Scientist: The target is a Uma2 family endonuclease from Chloroflexota: MTTVSNKLMTAEELLKLPKGDGRRFELIRGVLIEKMPGGDPHSEAVVRTGTVLTVFSDDYDYGDVRSGEPGYRLDRDPDTVRAPDVAWFAPGRLIRGRPGFPELAPDLAVEVKSPGNSWPEVRTKAAMWLNYGSQQVWVADPPTATITIFRLNTAPVTLGEDDILDGGDLLPGFSTPVWRLFRRRR

The starting design is a 69-residue minibinder: MKREEFPKSDRRVILYAFAGSDDPDAEDAFYAALDARDFDEAERVVDRDAPDPNYRLALRSRIAEVRSQ

This is the structural model for those sequences.
Amino acid sequence: MTTVSNKLMTAEELLKLPKGDGRRFELIRGVLIEKMPGGDPHSEAVVRTGTVLTVFSDDYDYGDVRSGEPGYRLDRDPDTVRAPDVAWFAPGRLIRGRPGFPELAPDLAVEVKSPGNSWPEVRTKAAMWLNYGSQQVWVADPPTATITIFRLNTAPVTLGEDDILDGGDLLPGFSTPVWRLFRRRR
Amino acid sequence: MKREEFPKSDRRVILYAFAGSDDPDAEDAFYAALDARDFDEAERVVDRDAPDPNYRLALRSRIAEVRSQ
Repeated sequence: MTTVSNKLMTAEELLKLPKGDGRRFELIRGVLIEKMPGGDPHSEAVVRTGTVLTVFSDDYDYGDVRSGEPGYRLDRDPDTVRAPDVAWFAPGRLIRGRPGFPELAPDLAVEVKSPGNSWPEVRTKAAMWLNYGSQQVWVADPPTATITIFRLNTAPVTLGEDDILDGGDLLPGFSTPVWRLFRRRR
Repeated sequence: MKREEFPKSDRRVILYAFAGSDDPDAEDAFYAALDARDFDEAERVVDRDAPDPNYRLALRSRIAEVRSQ
């Protein structure tokens, strides 16, 4: 019988796991979690969202974007290391070039919902990011081409594909029609 | 084990695991089961009310630790 290990893994041990097979992992209080590969609509939404945020950050010289399973150590002893689909950090929040997992939540966490995830699961993840310090969580849902915006102590707001996603005070000057996160103009 | 005896990191994981739940009493029920050392009930609360399977794994790990204490 192989029980779920009662040995908790550290972030340092996570960094040393064998690489090269494409498997991706997170930690929740030291429990190793394997992430499943995203499907095609998931991958498209991730790269499109990362792109519009990167263009904004470059054009306005404002903040930093990360993707590609960027891990953040949110808690210690036991360690929690989570990776959003896209992360955006306000200026000065991220120390460039530092090895390992940065020890903060992004100011904006973007999650692209997969068909196998329920909305209660998504609410759990949004609550986690917000309570570790994210100011907003965006949940992109490719089948409906919607963005749901989560903030602490505020009801979530869902925008449809013809609505404008406005960055407000968090991303001043950021504006995109929601459909751009999922596809080219029709 | 009483709620106050859990480290803050554990209390956060437990809070977040049930934050997506439709049952507003789930978190309290989980703590009550652990305090009573009713580990079968703790597992049932996890299975019923923690919507994220990754959090279910983390909570089961914590149940096992409390059981062994």

Where does it sit?

Colleague: Its helices 1 and 4 and nearby loops cover the target's helical stretch from P120 to Y132, strand residues including I28, I33 and D75, and the loop residue R29. Every structure and binding effect here is computed, not measured.

Scientist: Take R12K+A17I, in helix 1. The binder's R12 forms a salt bridge with target D75 and rests against Y132, while A17 only grazes target T124.

Colleague: Predicted binding is reduced. K12 keeps the Y132 contact but loses the salt bridge. I17 gains a backbone hydrogen bond to T124, while binder G20 loses its own. Lysine may reach D75 less well, though the mutations aren't separated.

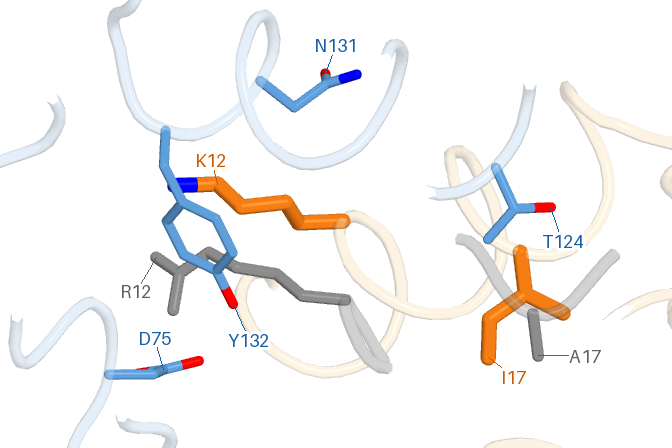
R12K+A17I near target D75, T124, N131 and Y132, with old side chains gray, new ones orange and target residues blue. Throughout, dashed lines are the polar contacts of just the one model drawn; the text counts only contacts that most of the models share.

Scientist: What about L15M? That helix 1 leucine has no stable contact with the target.

Colleague: Predicted binding is essentially unchanged. Methionine finds no lasting partner either, so the starting design remains the current lead.

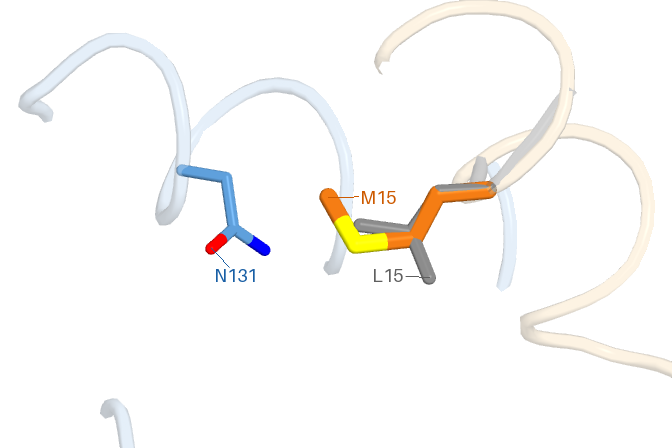
L15M beside target N131.

Scientist: And Y16K+Y55R? Y16 in helix 1 lies against target M128, N131 and Y132, and Y55 in helix 4 against I28 and T124.

Colleague: The design scores far below the current lead, with no reliable placement on the target. Putting two positive charges on a partly nonpolar surface may be costly, but neither can be blamed alone.

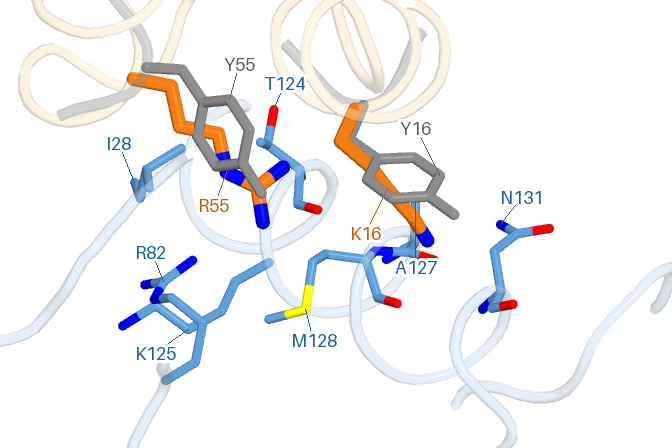
Y16K+Y55R laid onto the earlier pose, near target I28, T124, M128 and N131.

Scientist: How does S9I fare? This helix 1 serine touches target D75.

Colleague: It is predicted to bind much worse. Isoleucine makes no consistent contact, and binder V13 loses target I28. A branched, nonpolar side chain probably suits the acidic surroundings poorly.

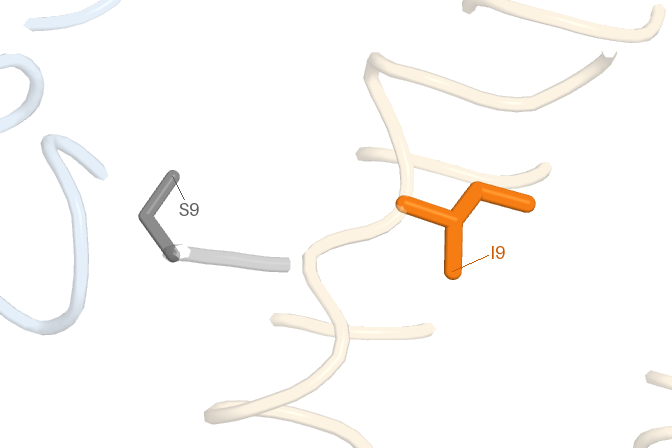
S9I, with the old binder laid onto the new pose and no target residue close enough to draw.

Scientist: Consider D52N, in the loop before helix 4. The aspartate touches target T124 and sits near the like charge of E121.

Colleague: Predicted affinity decreases. N52 hydrogen-bonds to the E121 backbone, but binder G20 loses its backbone hydrogen bonds to target R123 and T124. That loss may outweigh any relief from repulsion.

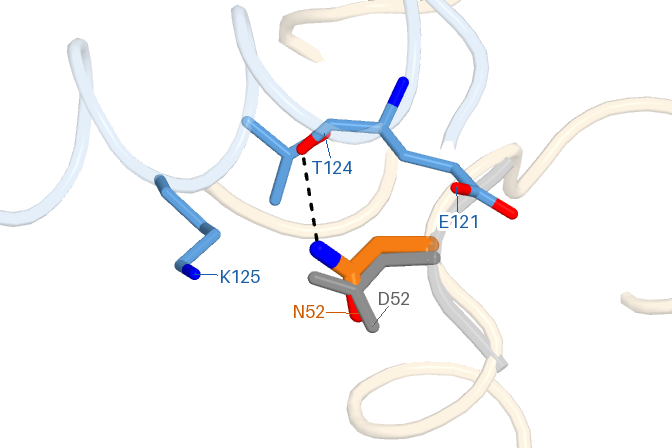
D52N among target E121, T124 and K125.

Scientist: What of G20W+L57F+S61W? G20 makes those bonds from the loop after helix 1. In helix 4, L57 contacts target I33, and S61 skims S5, L8, R29 and V31.

Colleague: The combination is expected to hurt badly. W20 lies against target R123 and T124, and both new helix 4 rings reach V31, but binder D22 loses its salt bridge with R123. The combined bulk may disturb the fit.

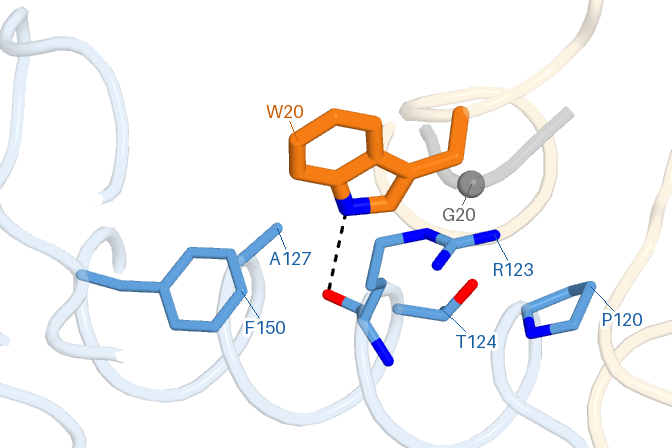
G20W, with target P120, R123, T124 and A127.

Scientist: Then P53V+L57G+E65Q, all in helix 4? P53 meets target E121, L57 covers I33, and E65 pairs with R29.

Colleague: Predicted binding is greatly reduced, and the binder's position becomes uncertain. Glycine removes a nonpolar side chain and can weaken a helix, while glutamine removes a charge partner for R29. Any of the three mutations could contribute.

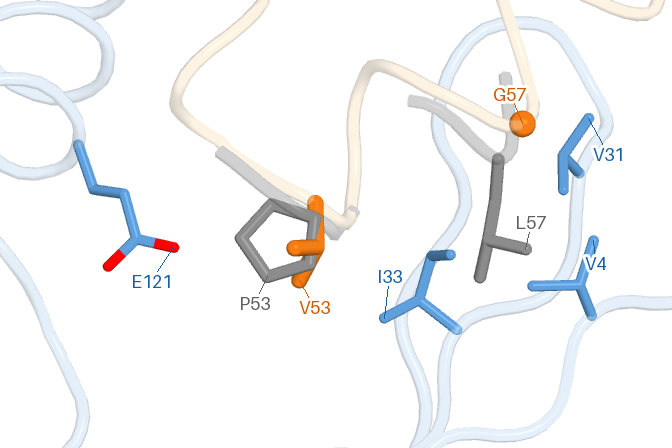
L57G+P53V near target V4, V31, I33 and E121.

Scientist: What does D10W do? This helix 1 aspartate also forms a salt bridge with target R29.

Colleague: Predicted affinity decreases sharply. Tryptophan leans on R29 without balancing its charge, and the bridge from binder R12 to target D75 disappears too. An acid seems to serve better here than a large ring.

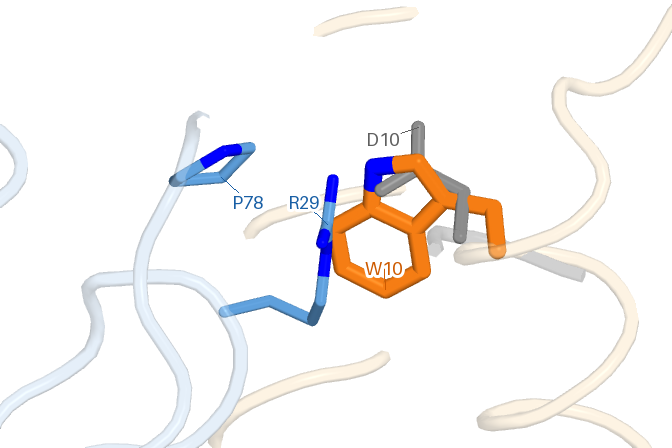
D10W beside target R29 and P78.

Scientist: And G20H+S61D? The glycine bonds to target R123 and T124, and the serine lies lightly near R29 and V31.

Colleague: This design is predicted to bind far worse, with no dependable binding arrangement. Histidine may crowd the loop, or aspartate may sit badly near the target's nonpolar L8 and V31.

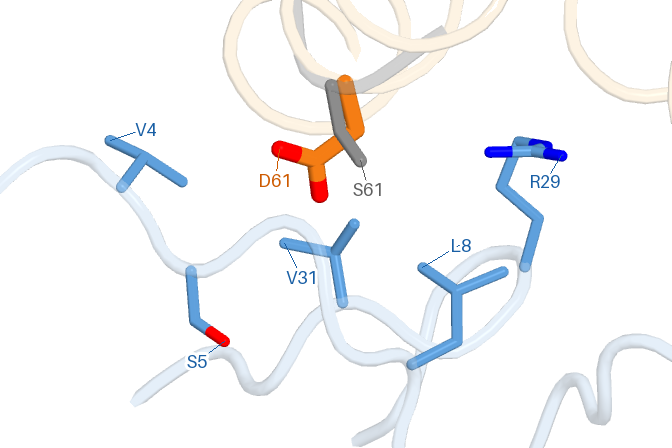
S61D laid onto the earlier pose, near target S5, L8, R29 and V31.

Scientist: How about D10Q+R12A+S61N? D10 pairs with target R29, R12 with D75, and S61 makes only glancing contacts.

Colleague: It scores well below the current lead, and no trustworthy complex emerges. Removing both of helix 1's salt bridges is a plausible cause, though S61N may add to it.

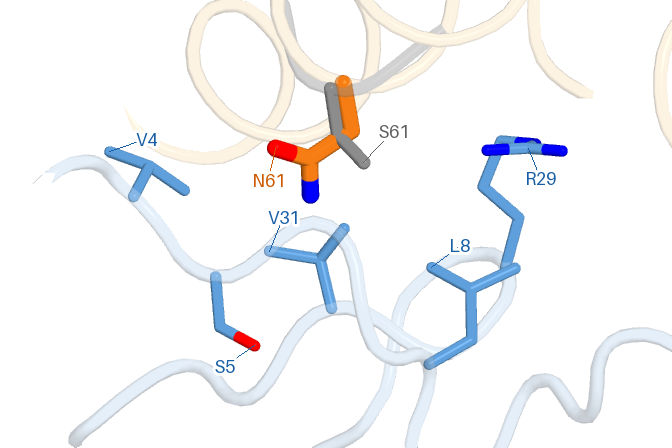
S61N laid onto the earlier pose, near target S5, L8, R29 and V31.

Scientist: Take R62I, in helix 4. The binder's arginine lies against target R29, positive beside positive.

Colleague: Predicted binding is improved, and this becomes the current lead. Isoleucine keeps the R29 contact, probably without the repulsion. Binder S61 also gains a hydrogen bond to R29, and Y16 a backbone hydrogen bond to target T124.

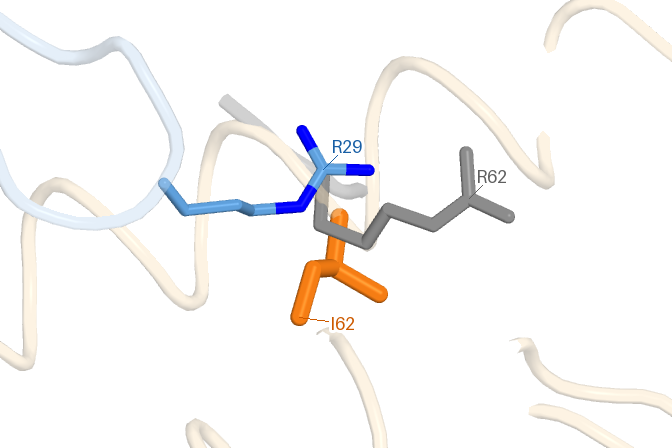
R62I next to target R29.

Scientist: What about P51D? This loop proline rests on target P120 and E121.

Colleague: It is expected to hurt. Aspartate retains only P120, and binder G20 and D22 lose their bonds to target R123. Proline's rigidity may help position the binder, and an added acid near E121 is probably unwelcome.

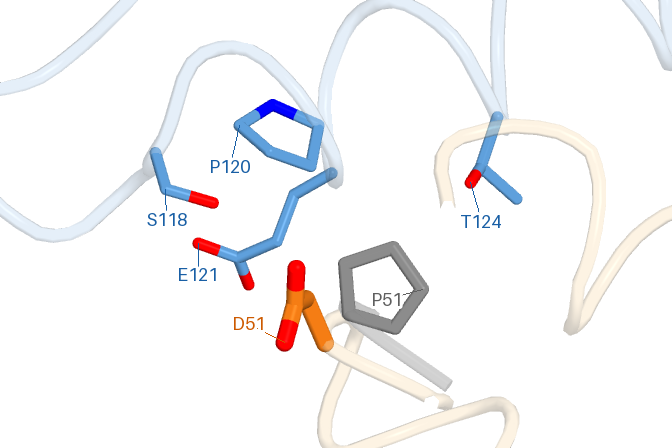
P51D near target S118, P120, E121 and T124.

Scientist: And L57F by itself, where leucine meets target I33?

Colleague: The design scores below the current lead. Phenylalanine still touches I33 but adds no partner, and binder Y16 loses its bond to target T124. The contacts don't clearly explain the drop.

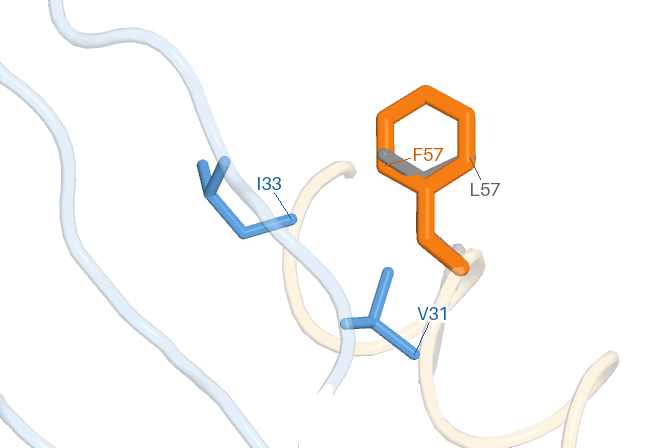
L57F beside target V31 and I33.

Scientist: Consider S9Q+Y16N. In the current lead, S9 just brushes target D75, D77 and P78. Y16 contacts M128, N131 and Y132, with that backbone bond to T124.

Colleague: Predicted affinity increases, so both are carried forward. Q9 lies against target D75 and P78 and hydrogen-bonds to T80 and the backbones of R76 and P78. N16 keeps M128 and hydrogen-bonds to N131, while binder Y55 now reaches M128 too. Glutamine offers polar reach that isoleucine lacked, and position 16 apparently needn't be aromatic, but the credit can't be divided.

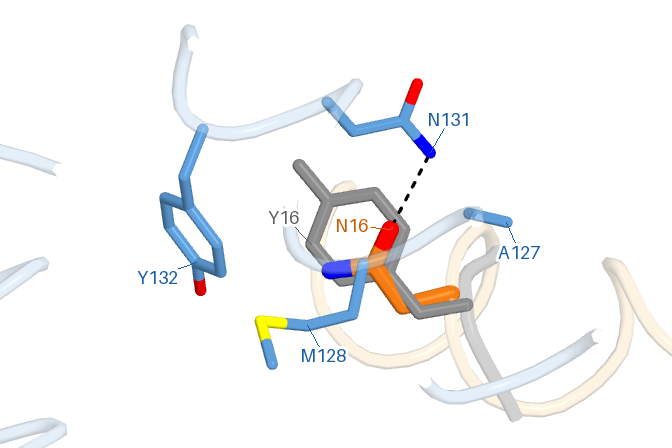
Y16N among target A127, M128, N131 and Y132.

Scientist: How does R12F+I62V fare? R12 pairs with target D75 and touches Y132, and I62 lies along R29.

Colleague: Predicted binding is much reduced. The binder shifts, with F12 against target A127, M128 and N131, while V62 stays on R29. Binder Q9 loses its R76 bond and P78 contact, and N16 loses M128. The ring may draw helix 1 out of place, though valine's part is unresolved.

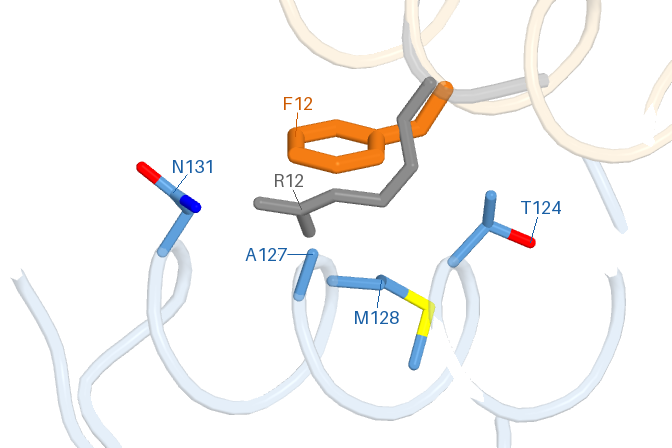
R12F, with the old binder laid onto the new pose, near target T124, A127, M128 and N131.

Scientist: What of P51T+N54A+S61A? P51 touches target P120 and E121, N54 in helix 4 touches I33, and S61 hydrogen-bonds to R29.

Colleague: It is predicted to bind worse. T51 bonds to the P120 backbone and A54 keeps I33, but A61 cannot make serine's hydrogen bond. As with P51D, binder G20 and D22 lose their bonds to target R123, hinting that the proline matters.

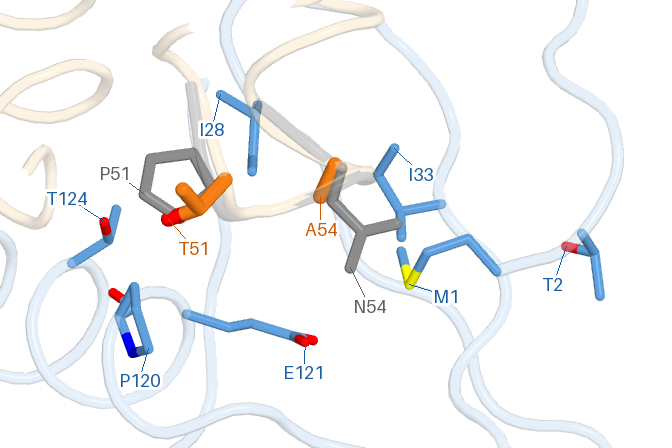
P51T+N54A near target I28, I33, P120 and E121.

Scientist: And L15M+N54E+I62L? L15 grazes target N131, N54 contacts I33, and I62 contacts R29.

Colleague: This scores above the current lead and replaces it. M15 settles against target N131, and L62 keeps R29, although binder S61 loses its bond there. E54 retains I33 and forms salt bridges with target K35 and R82, despite the nearby acid E26. Those bridges are a plausible source of the gain, but N54E is not isolated.

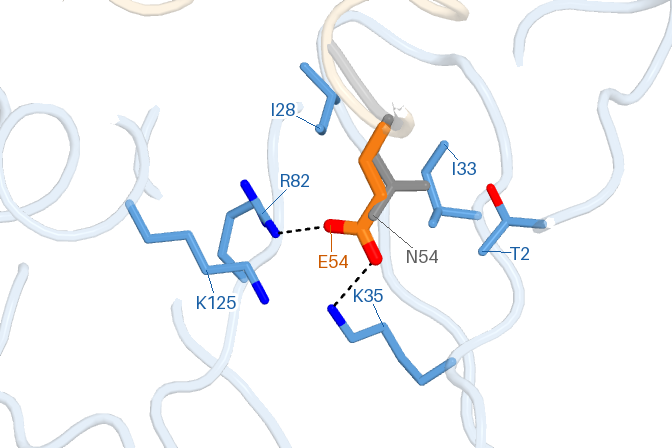
N54E among target I28, I33, K35 and R82.

Scientist: Which design comes out best overall?

Colleague: That one, carrying S9Q+L15M+Y16N+N54E+R62L relative to the start. It is predicted to bind far better than the starting design, with a confidently modelled interface: MKREEFPKQDRRVIMNAFAGSDDPDAEDAFYAALDARDFDEAERVVDRDAPDPEYRLALRSLIAEVRSQ

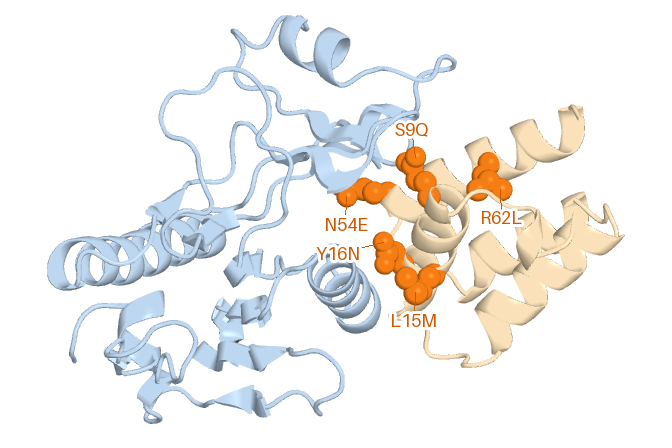
The final complex, with the target pale blue, the binder pale orange and side chains that differ from the start as orange spheres.

Scientist: So what does this target want from a binder?

Colleague: Around target R29, the predictions favor acids at binder positions 10 and 65 and an aliphatic residue, isoleucine or leucine, at 62. They favor polar amides at 9 and 16, facing the target's R76 to P78 loop and N131, and glutamate at 54, facing K35 and R82, though these appear only in combinations. Binder Y55, L57 and A58 cover the target's nonpolar patch of I28, I33 and M128.

They also favor keeping binder R12 against target Y132, and G20, D22, P51 and D52 along the target helix that starts at P120. Avoid a positive charge at 62, isoleucine at 9, and large rings at 10 or 57. Be wary of any mutation that gains a local contact while loosening the hold on target R123 and T124.